The target is a bacterial DUF4258 domain-containing protein.

Target sequence: MFDINKLNSDLWLALDNNKDFFKQELYRELCEEHILYGIQVKELARREDRDDVLFLLLDSSNRYAVVHLTWTGKEEKNSYFPATRLYSNFTDVINANNY

Starting nanobody, numbered sequentially along the chain: QVQLQESGGGLVQAGGSLRLSCAASGNISRIYRMGWYRQAPGKERELVASILSSGYTNYADSVKGRFTISRDNAKNTVYLQMNSLKPEDTAVYYCAANKEIFLGSGGPIAMSKRYWGQGTQVTVSS

This is the structural model for those sequences.
Amino acid sequence: MFDINKLNSDLWLALDNNKDFFKQELYRELCEEHILYGIQVKELARREDRDDVLFLLLDSSNRYAVVHLTWTGKEEKNSYFPATRLYSNFTDVINANNY
Amino acid sequence: QVQLQESGGGLVQAGGSLRLSCAASGNISRIYRMGWYRQAPGKERELVASILSSGYTNYADSVKGRFTISRDNAKNTVYLQMNSLKPEDTAVYYCAANKEIFLGSGGPIAMSKRYWGQGTQVTVSS
């Protein structure tokens, strides 16, 4: 379960999950072939050193995505972008992303 | 390695209904989305409706209120109920399934691989 206190505070900042700023950029970038296309998300935290944002997937899977946003403000032509890492639980997010 | 078998297409008068079916077989693990696309002559293929394994649905604006996507998990089959059909709905309808795949050996980038059916013709006469 998401807990900002378990993320490295030198790297990660909690986001106001009542806001849509990073989520809306994600949706602008997604092409129809992308792994996240059509999946609702909730933004949780961001990391400035890599333009990474942590999202919760709202598809009943209880999975997390760390997404490297491109900040182009428009649909990506290659479904690799924005590069997306999926994690089955929050512990796996911590283990891979606290460096 | 995923096969998609469509059925239910045909000729129907405007205002009528059809129900499309798509059964998935083969290596169907990690399929997370199934859906229907259509392509009219001279046009690009477009999404009509999709359904996630969770049951969440998405529809093109042009079909909302008229078409309903549903699934039978036991049969690995999705359905498209098409009501109030219009001549503009005339197209080849393709079933698609999206499967999660992972790239890289130690920090997996997640991608989608899409599989297509052969298509079924829907023709709506005025």
């Amino acid at each position: 379960m998401f807990d900002i206190n378990k993320l490295n505070s030198d790297l990660w900042l909690a986001l106001d999950n009542n806001k849509d700023f990073f989520k809306q950029e994600l949706y602008r970038e997604l092409c129809e072939e992308h792994i996240l296309y059509g999946i609702q998300v909730k933004e949780l935290a961001r990391r400035e050193d890599r333009d990474d944002v942590l999202f919760l997937l709202l598809d009943s899977s209880n999975r997390y995505a760390v997404v490297h946003l491109t900040w182009t403000g428009k649909e990506e032509k290659n479904s690799y972008f924005p590069a997306t890492r999926l994690y089955s639980n929050f512990t796996d997010v911590i283990n891979a992303n606290n460096y | 390695q995923v096969q998609l078998q469509e059925s239910g297409g045909g000729l129907v008068q405007a205002g009528g209904s059809l129900r499309l079916s798509c059964a998935a077989s083969g290596n169907i693990s990690r399929i997370y989305r199934m859906g229907w696309y259509r392509q009219a002559p001279g046009k690009e293929r477009e999404l009509v409706a999709s359904i996630l394994s969770s049951g969440y649905t998405n529809y093109a604006d042009s079909v909302k209120g008229r078409f309903t996507i549903s699934r039978d998990n036991a049969k690995n089959t999705v359905y498209l109920q098409m009501n109030s059909l219009k001549p503009e709905d005339t197209a080849v309808y393709y079933c698609a399934a999206n499967k999660e795949i992972f790239l890289g050996s130690g920090g997996p980038i997640a991608m989608s691989k899409r599989y297509w059916g052969q298509g079924t013709q829907v023709t709506v006469s005025s």

Every structure and effect described here was predicted, and none rests on a binding measurement.

The first variant carried S112T in the binder's CDR3, where the serine rested against target I35. Computed binding went down sharply relative to the starting design, which remained the incumbent. The variant could not be placed reliably on the target, so its contacts were unknown. Threonine adds a methyl group close to the backbone, which the starting interface may have had trouble accommodating.

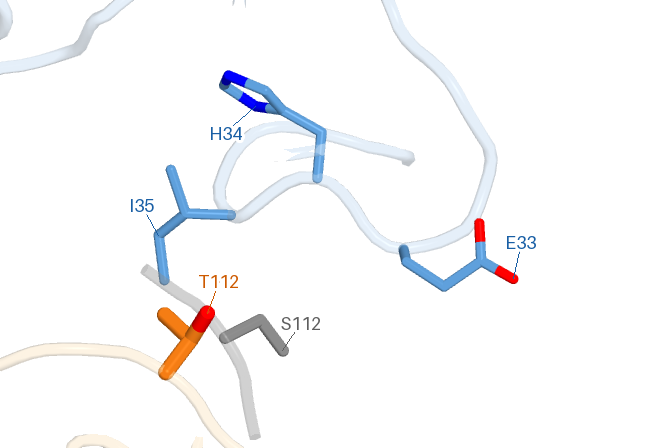
S112T laid onto the earlier pose, with the old side chain in gray, the new one in orange and target E33, H34 and I35 in blue. Only one of the repeated predictions is pictured each time, with dashes for its possible hydrogen bonds; the text goes by what most predictions agree on, which may be fewer bonds.

Y56A/S112I changed the same serine beside target I35, together with CDR2 residue Y56, which only grazed target G38 and Q40. The pair was expected to reduce affinity greatly and was dropped. No dependable bound structure emerged. Isoleucine branches near the backbone as threonine does and may have crowded the site, but the loss of the tyrosine ring could also have mattered.

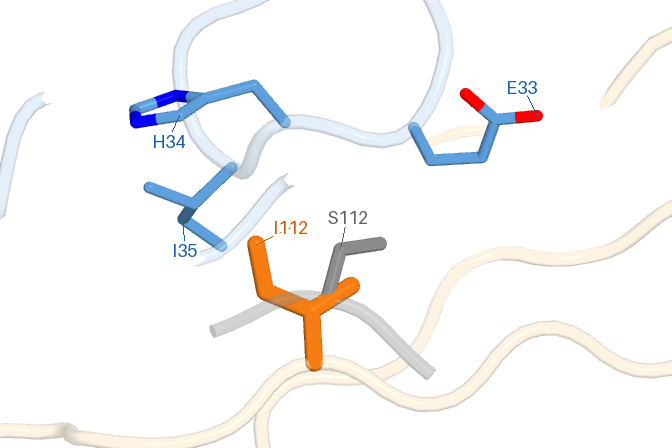
S112I superimposed on the earlier pose beside target E33, H34 and I35.

In Y32I/L52N, the mutations replaced a CDR1 tyrosine lying against target I35 and a CDR2 leucine touching target I39. Computed binding went up, and this variant became the incumbent. Binder I32 kept the contact with I35, while N52 formed a hydrogen bond to the backbone of target G38. Nearby, binder R33 gained hydrogen bonds to the backbone of target E33 and H34, and binder Y56 settled against G38. Packing was lost between binder Y37 and target E32, and between binder S54 and target D59. A better polar match to the target's loop backbone probably outweighed those losses, although neither mutation could be credited separately.

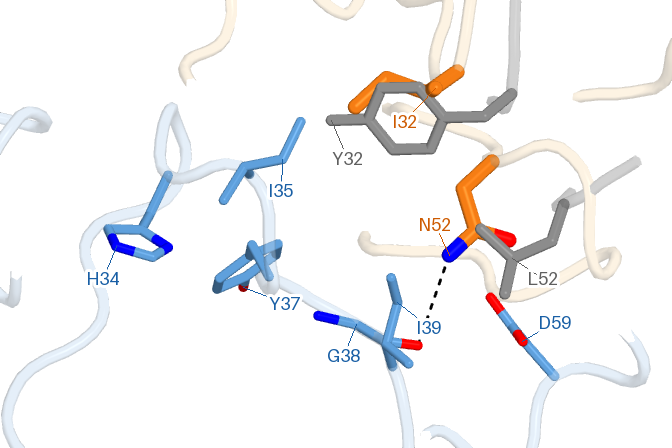
L52N and Y32I with target H34, I35, Y37, G38, I39 and D59.

On that background, Y56I/R114Q altered the binder tyrosine now lying against target Y37 and G38, and a CDR3 arginine that formed a salt bridge with target E32 and touched E33. Computed binding fell steeply, so the incumbent stayed. The model gave no trustworthy arrangement of the complex. Glutamine lacks the charge for a salt bridge and isoleucine lacks a flat ring, and either loss might have been responsible.

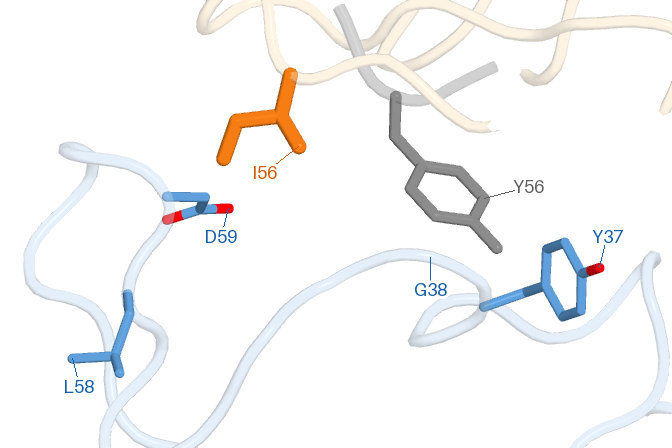
Y56I near target Y37, G38, L58 and D59.

M111D put aspartate in place of a CDR3 methionine that leaned on target Y80. This mutation was expected to reduce affinity by a wide margin and was not kept. Its binding geometry was uncertain. A short, charged side chain is costly to withdraw from water and probably made a poor neighbor for the aromatic ring, especially on a surface that also carried acidic residues.

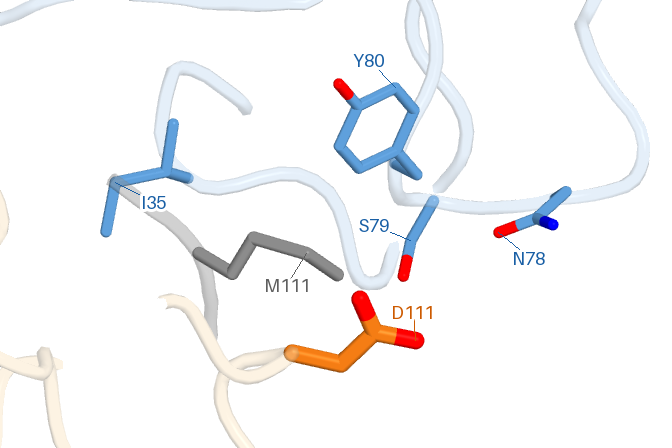
M111D overlaid on the earlier pose with target I35, N78, S79 and Y80.

M111L/R114A combined a change to that methionine beside target Y80 with replacement of the arginine that engaged target E32 and E33. The result was a large drop in computed binding, leaving the incumbent in place. No reliable contacts could be read. Leucine preserves hydrophobic character whereas alanine removes both charge and reach, so R114A was the likelier cause, though the pair did not isolate it.

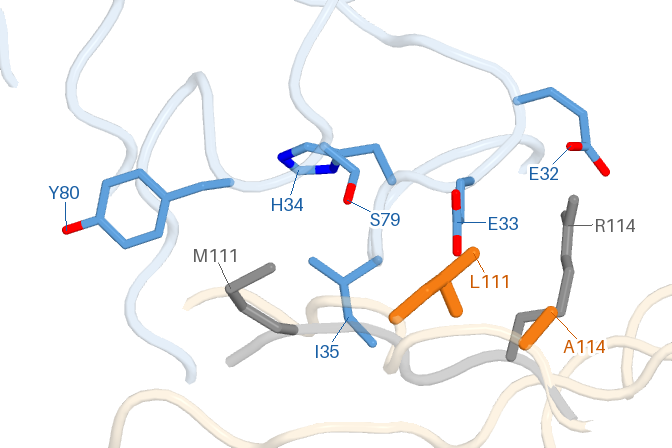
M111L and R114A laid onto the earlier pose, with target E32, E33, I35 and Y80.

R33E/L103I involved the CDR1 arginine that hydrogen-bonded to the backbone of target E32, H34 and Y37, as well as E33, and a CDR3 leucine with no persistent target contact. Computed binding went far down, and the variant was discarded. It had no well-defined position on the target. Arginine can donate hydrogen bonds to backbone carbonyls, whereas glutamate cannot and would bring negative charge toward an acidic loop. That made R33E the more plausible source of the loss.

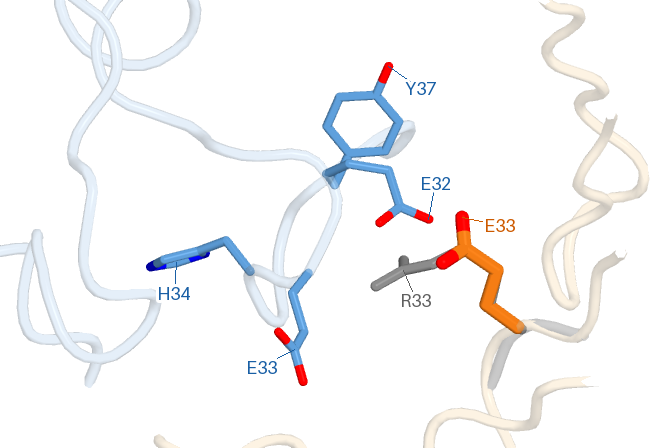
R33E superimposed on the earlier pose near target E32, E33, H34 and Y37.

G107R added a long, basic side chain at a CDR3 glycine that had no lasting contact with the target. It was expected to enhance affinity and joined Y32I/L52N in the incumbent. Binder R107 lay against target R85 and A96 and made a backbone hydrogen bond with R85. Its neighbor P108 lost a backbone hydrogen bond with target L86 and its packing against Y87. The new arginine also sat close to the like charges of target R50 and R85, so the benefit probably came from packing and hydrogen bonding, in spite of local repulsion.

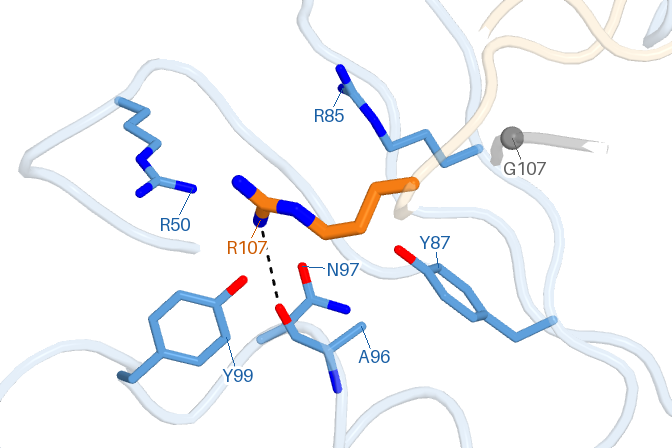
G107R with the old binder laid onto the new pose, among target R50, R85, Y87, A96 and N97.

F102L/R114N changed a CDR3 phenylalanine that brushed target L86 and the arginine that now formed salt bridges with target E32 and E33. Computed binding dropped heavily, and neither mutation was retained. The complex could not be modelled with confidence. Asparagine is neutral and much shorter than arginine, so lost charge pairing was a reasonable explanation, consistent with the earlier variants that neutralized this position.

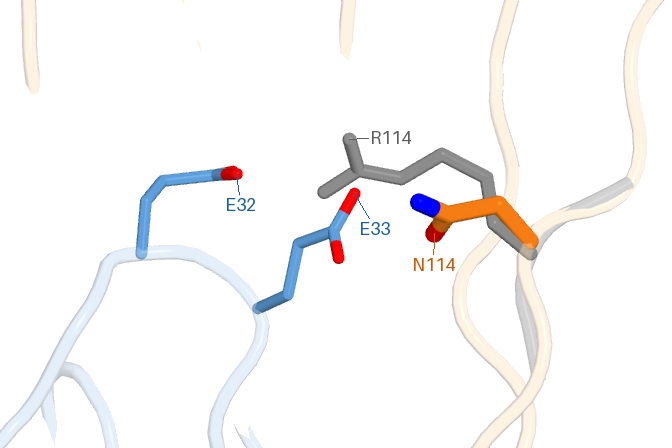
R114N overlaid on the earlier pose beside target E32 and E33.

S112T was then tried on the incumbent carrying Y32I/L52N/G107R, in which the serine hydrogen-bonded to the backbone of target E33. Computed binding was essentially unchanged, and the serine stayed. Threonine preserved that hydrogen bond and touched target I35. Elsewhere, binder Y37 regained its packing against target E32, and binder R30 was no longer close to the like charge of target R63. The shared hydroxyl probably allowed the exchange. Since the same mutation had fared very badly in the starting design, its effect evidently depended on the surrounding interface.

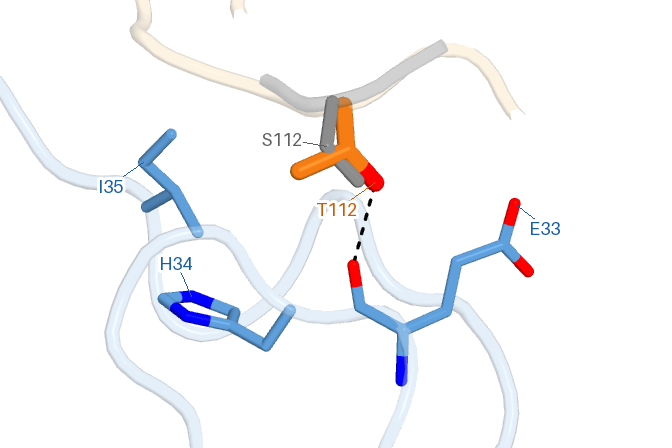
S112T with target E33, H34 and I35.

Y56D/I109P replaced the binder tyrosine covering target Y37 and G38 and a CDR3 isoleucine nestled against target Y80 and R85. Together they were expected to reduce affinity severely, and the incumbent held. No credible bound arrangement was found. Aspartate would remove the aromatic surface, while proline might distort the backbone next to binder A110, which hydrogen-bonded to the target strand at T84. Their contributions could not be separated.

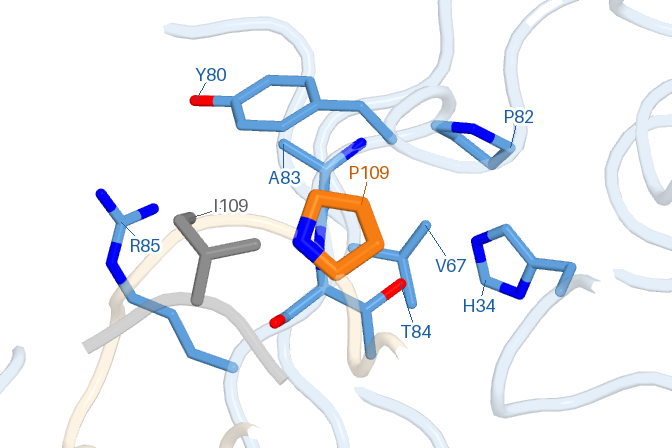
I109P laid onto the earlier pose, with target Y80, A83, T84 and R85.

In I32L/Y56R, the affected binder residues were the isoleucine touching target I35 and, again, the tyrosine against target Y37 and G38. Computed binding went down a long way, so the variant was set aside. Its placement was too uncertain to reveal contacts. Trading a ring for a flexible, charged chain was the larger chemical change, but leucine's different branching could also have disturbed the fit against I35.

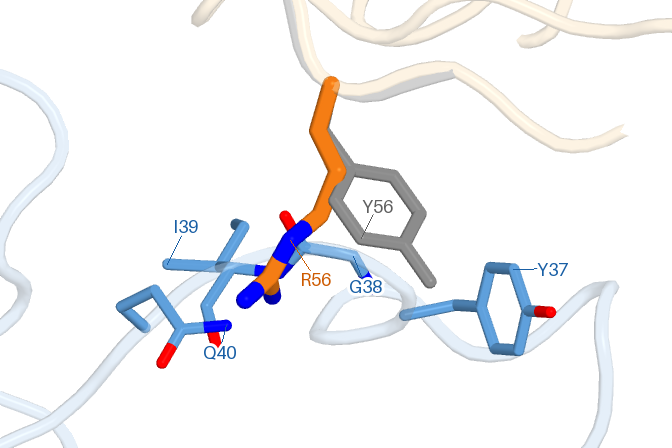
Y56R superimposed on the earlier pose near target Y37, G38, I39 and Q40.

S112F introduced an aromatic ring at the binder serine that hydrogen-bonded to the backbone of target E33. A large reduction in affinity was predicted, and the mutation was rejected. The model did not settle on a reliable complex. Phenylalanine has no hydroxyl and is far bulkier than serine or threonine, which suggested that this site suited a small, polar side chain.

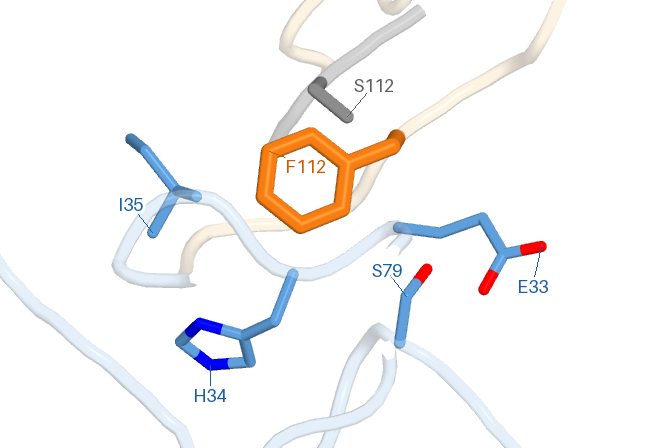
S112F beside target E33, H34, I35 and S79.

R33L changed only the CDR1 arginine, which in this incumbent hydrogen-bonded to the backbone of target E32, H34 and Y37. Computed binding went down sharply, and the arginine was kept. Binder L33 made no sustained contact with the target. Binder N58 also lost its packing against target Y37, and S112 lost its hydrogen bond to target E33. Because a neutral replacement was so damaging, repulsion was not needed to explain the earlier R33E variant. The arginine's hydrogen bonds appeared to hold the target loop where other binder residues could reach it.

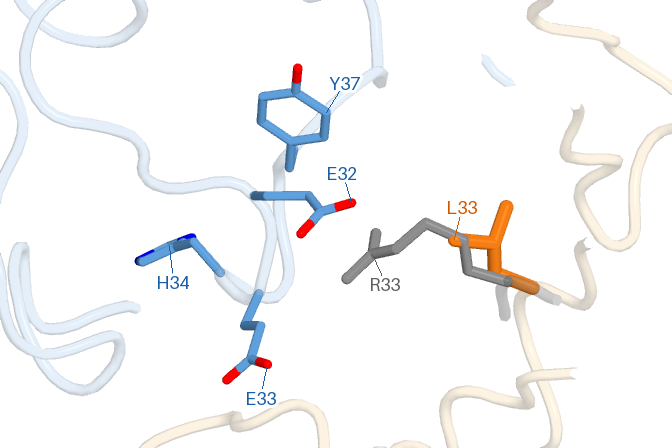
R33L with target E32, E33, H34 and Y37.

Y56W/M111V exchanged the binder tyrosine lying on target Y37 and G38 and the methionine lying on target S79 and Y80. The pair was expected to enhance affinity, and both mutations entered the incumbent. Binder W56 retained the tyrosine's partners, while V111 made only glancing contact with target I35 and Y80. Binder L103 now met Y80 and binder Y37 packed against target E32, although binder A110 lost contact with I35. The broader indole ring may have covered the loop better, or the smaller valine may have let CDR3 settle differently. Neither was tested alone.

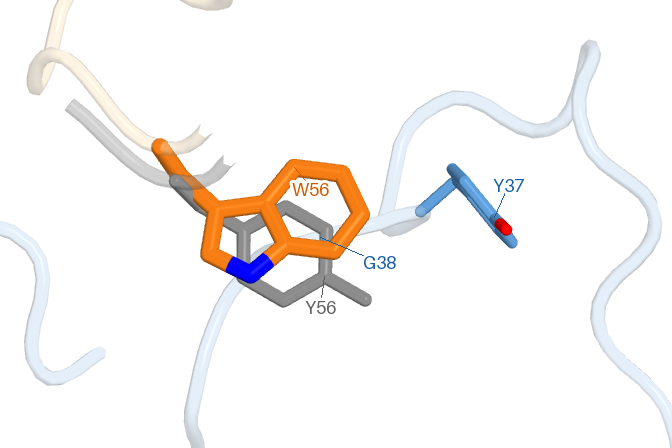
Y56W beside target Y37 and G38.

N58H/R114K altered a CDR2 asparagine that hydrogen-bonded to target Y37 and the arginine bridging target E32 and E33. Computed binding went down, though less steeply than in the other losses, and the incumbent stood. Binder H58 scarcely reached target Y37, and K114 kept the salt bridge with E33 but not E32. Binder N98 gained a hydrogen bond to E33, while binder R33 gained packing against target Y37 and lost its bond to the H34 backbone. Keeping the positive charge may have softened the loss, but lysine apparently could not span the glutamates as arginine's broad tip did. The missing N58 hydrogen bond may also have contributed.

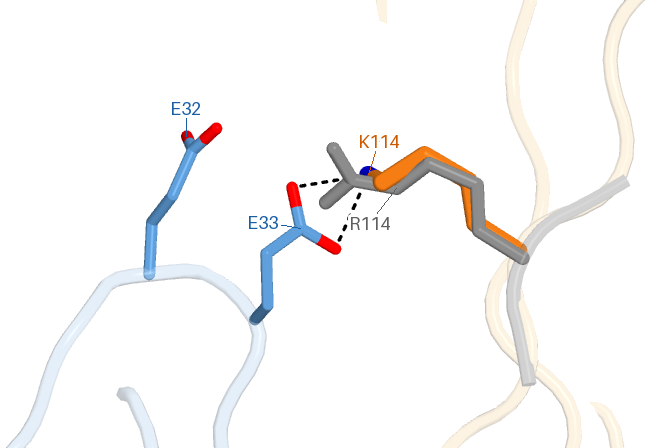
R114K with target E32 and E33.

The best design overall carried Y32I/L52N/Y56W/G107R/M111V. These mutations were expected to enhance affinity greatly over the starting nanobody, and the interface was modelled with confidence.

Final sequence: QVQLQESGGGLVQAGGSLRLSCAASGNISRIIRMGWYRQAPGKERELVASINSSGWTNYADSVKGRFTISRDNAKNTVYLQMNSLKPEDTAVYYCAANKEIFLGSGRPIAVSKRYWGQGTQVTVSS

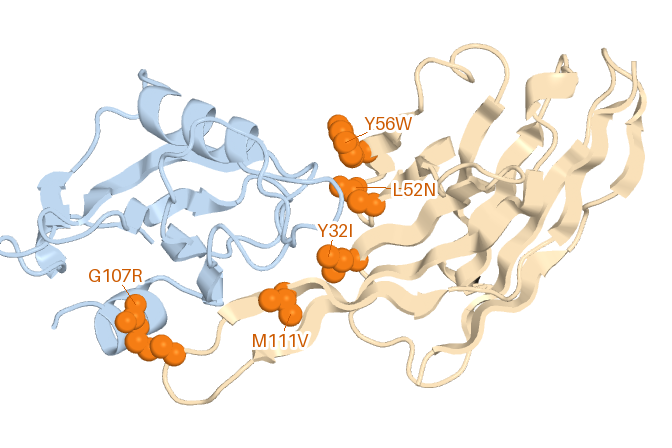
The whole final complex, with the target in pale blue, the binder in pale orange and the side chains that differ from the start as orange spheres.

Taken together, the predictions favored a binder that met the target loop from E32 to G38 with hydrogen-bond donors and positive charge. The clearest case was arginine at binder position 33, which engaged the loop's backbone. Arginine also appeared preferable at 114, opposite target E32 and E33, although it was only ever changed alongside another residue. Around these anchors, the favored binder had isoleucine at 32 against target I35, asparagines at 52 and 58 for hydrogen bonds, and a large aromatic residue at 56 over target Y37 and G38. Position 112 suited serine, with threonine tolerated in one background. Binder Y37 and E100 contacted target E32 and R63, respectively, but were never varied.

Around target Y80 and the T84 to L86 strand, the predictions favored CDR3 packing from L103, I109 and the long side chain of R107, with backbone pairing by A110. Position 111 accepted methionine or, alongside W56, valine. They disfavored variants that replaced R33, neutralized R114, removed the ring at 56, placed bulk at 112 or an acid at 111, or put proline at 109, with the evidence at 56, 109 and 114 coming only from paired mutations.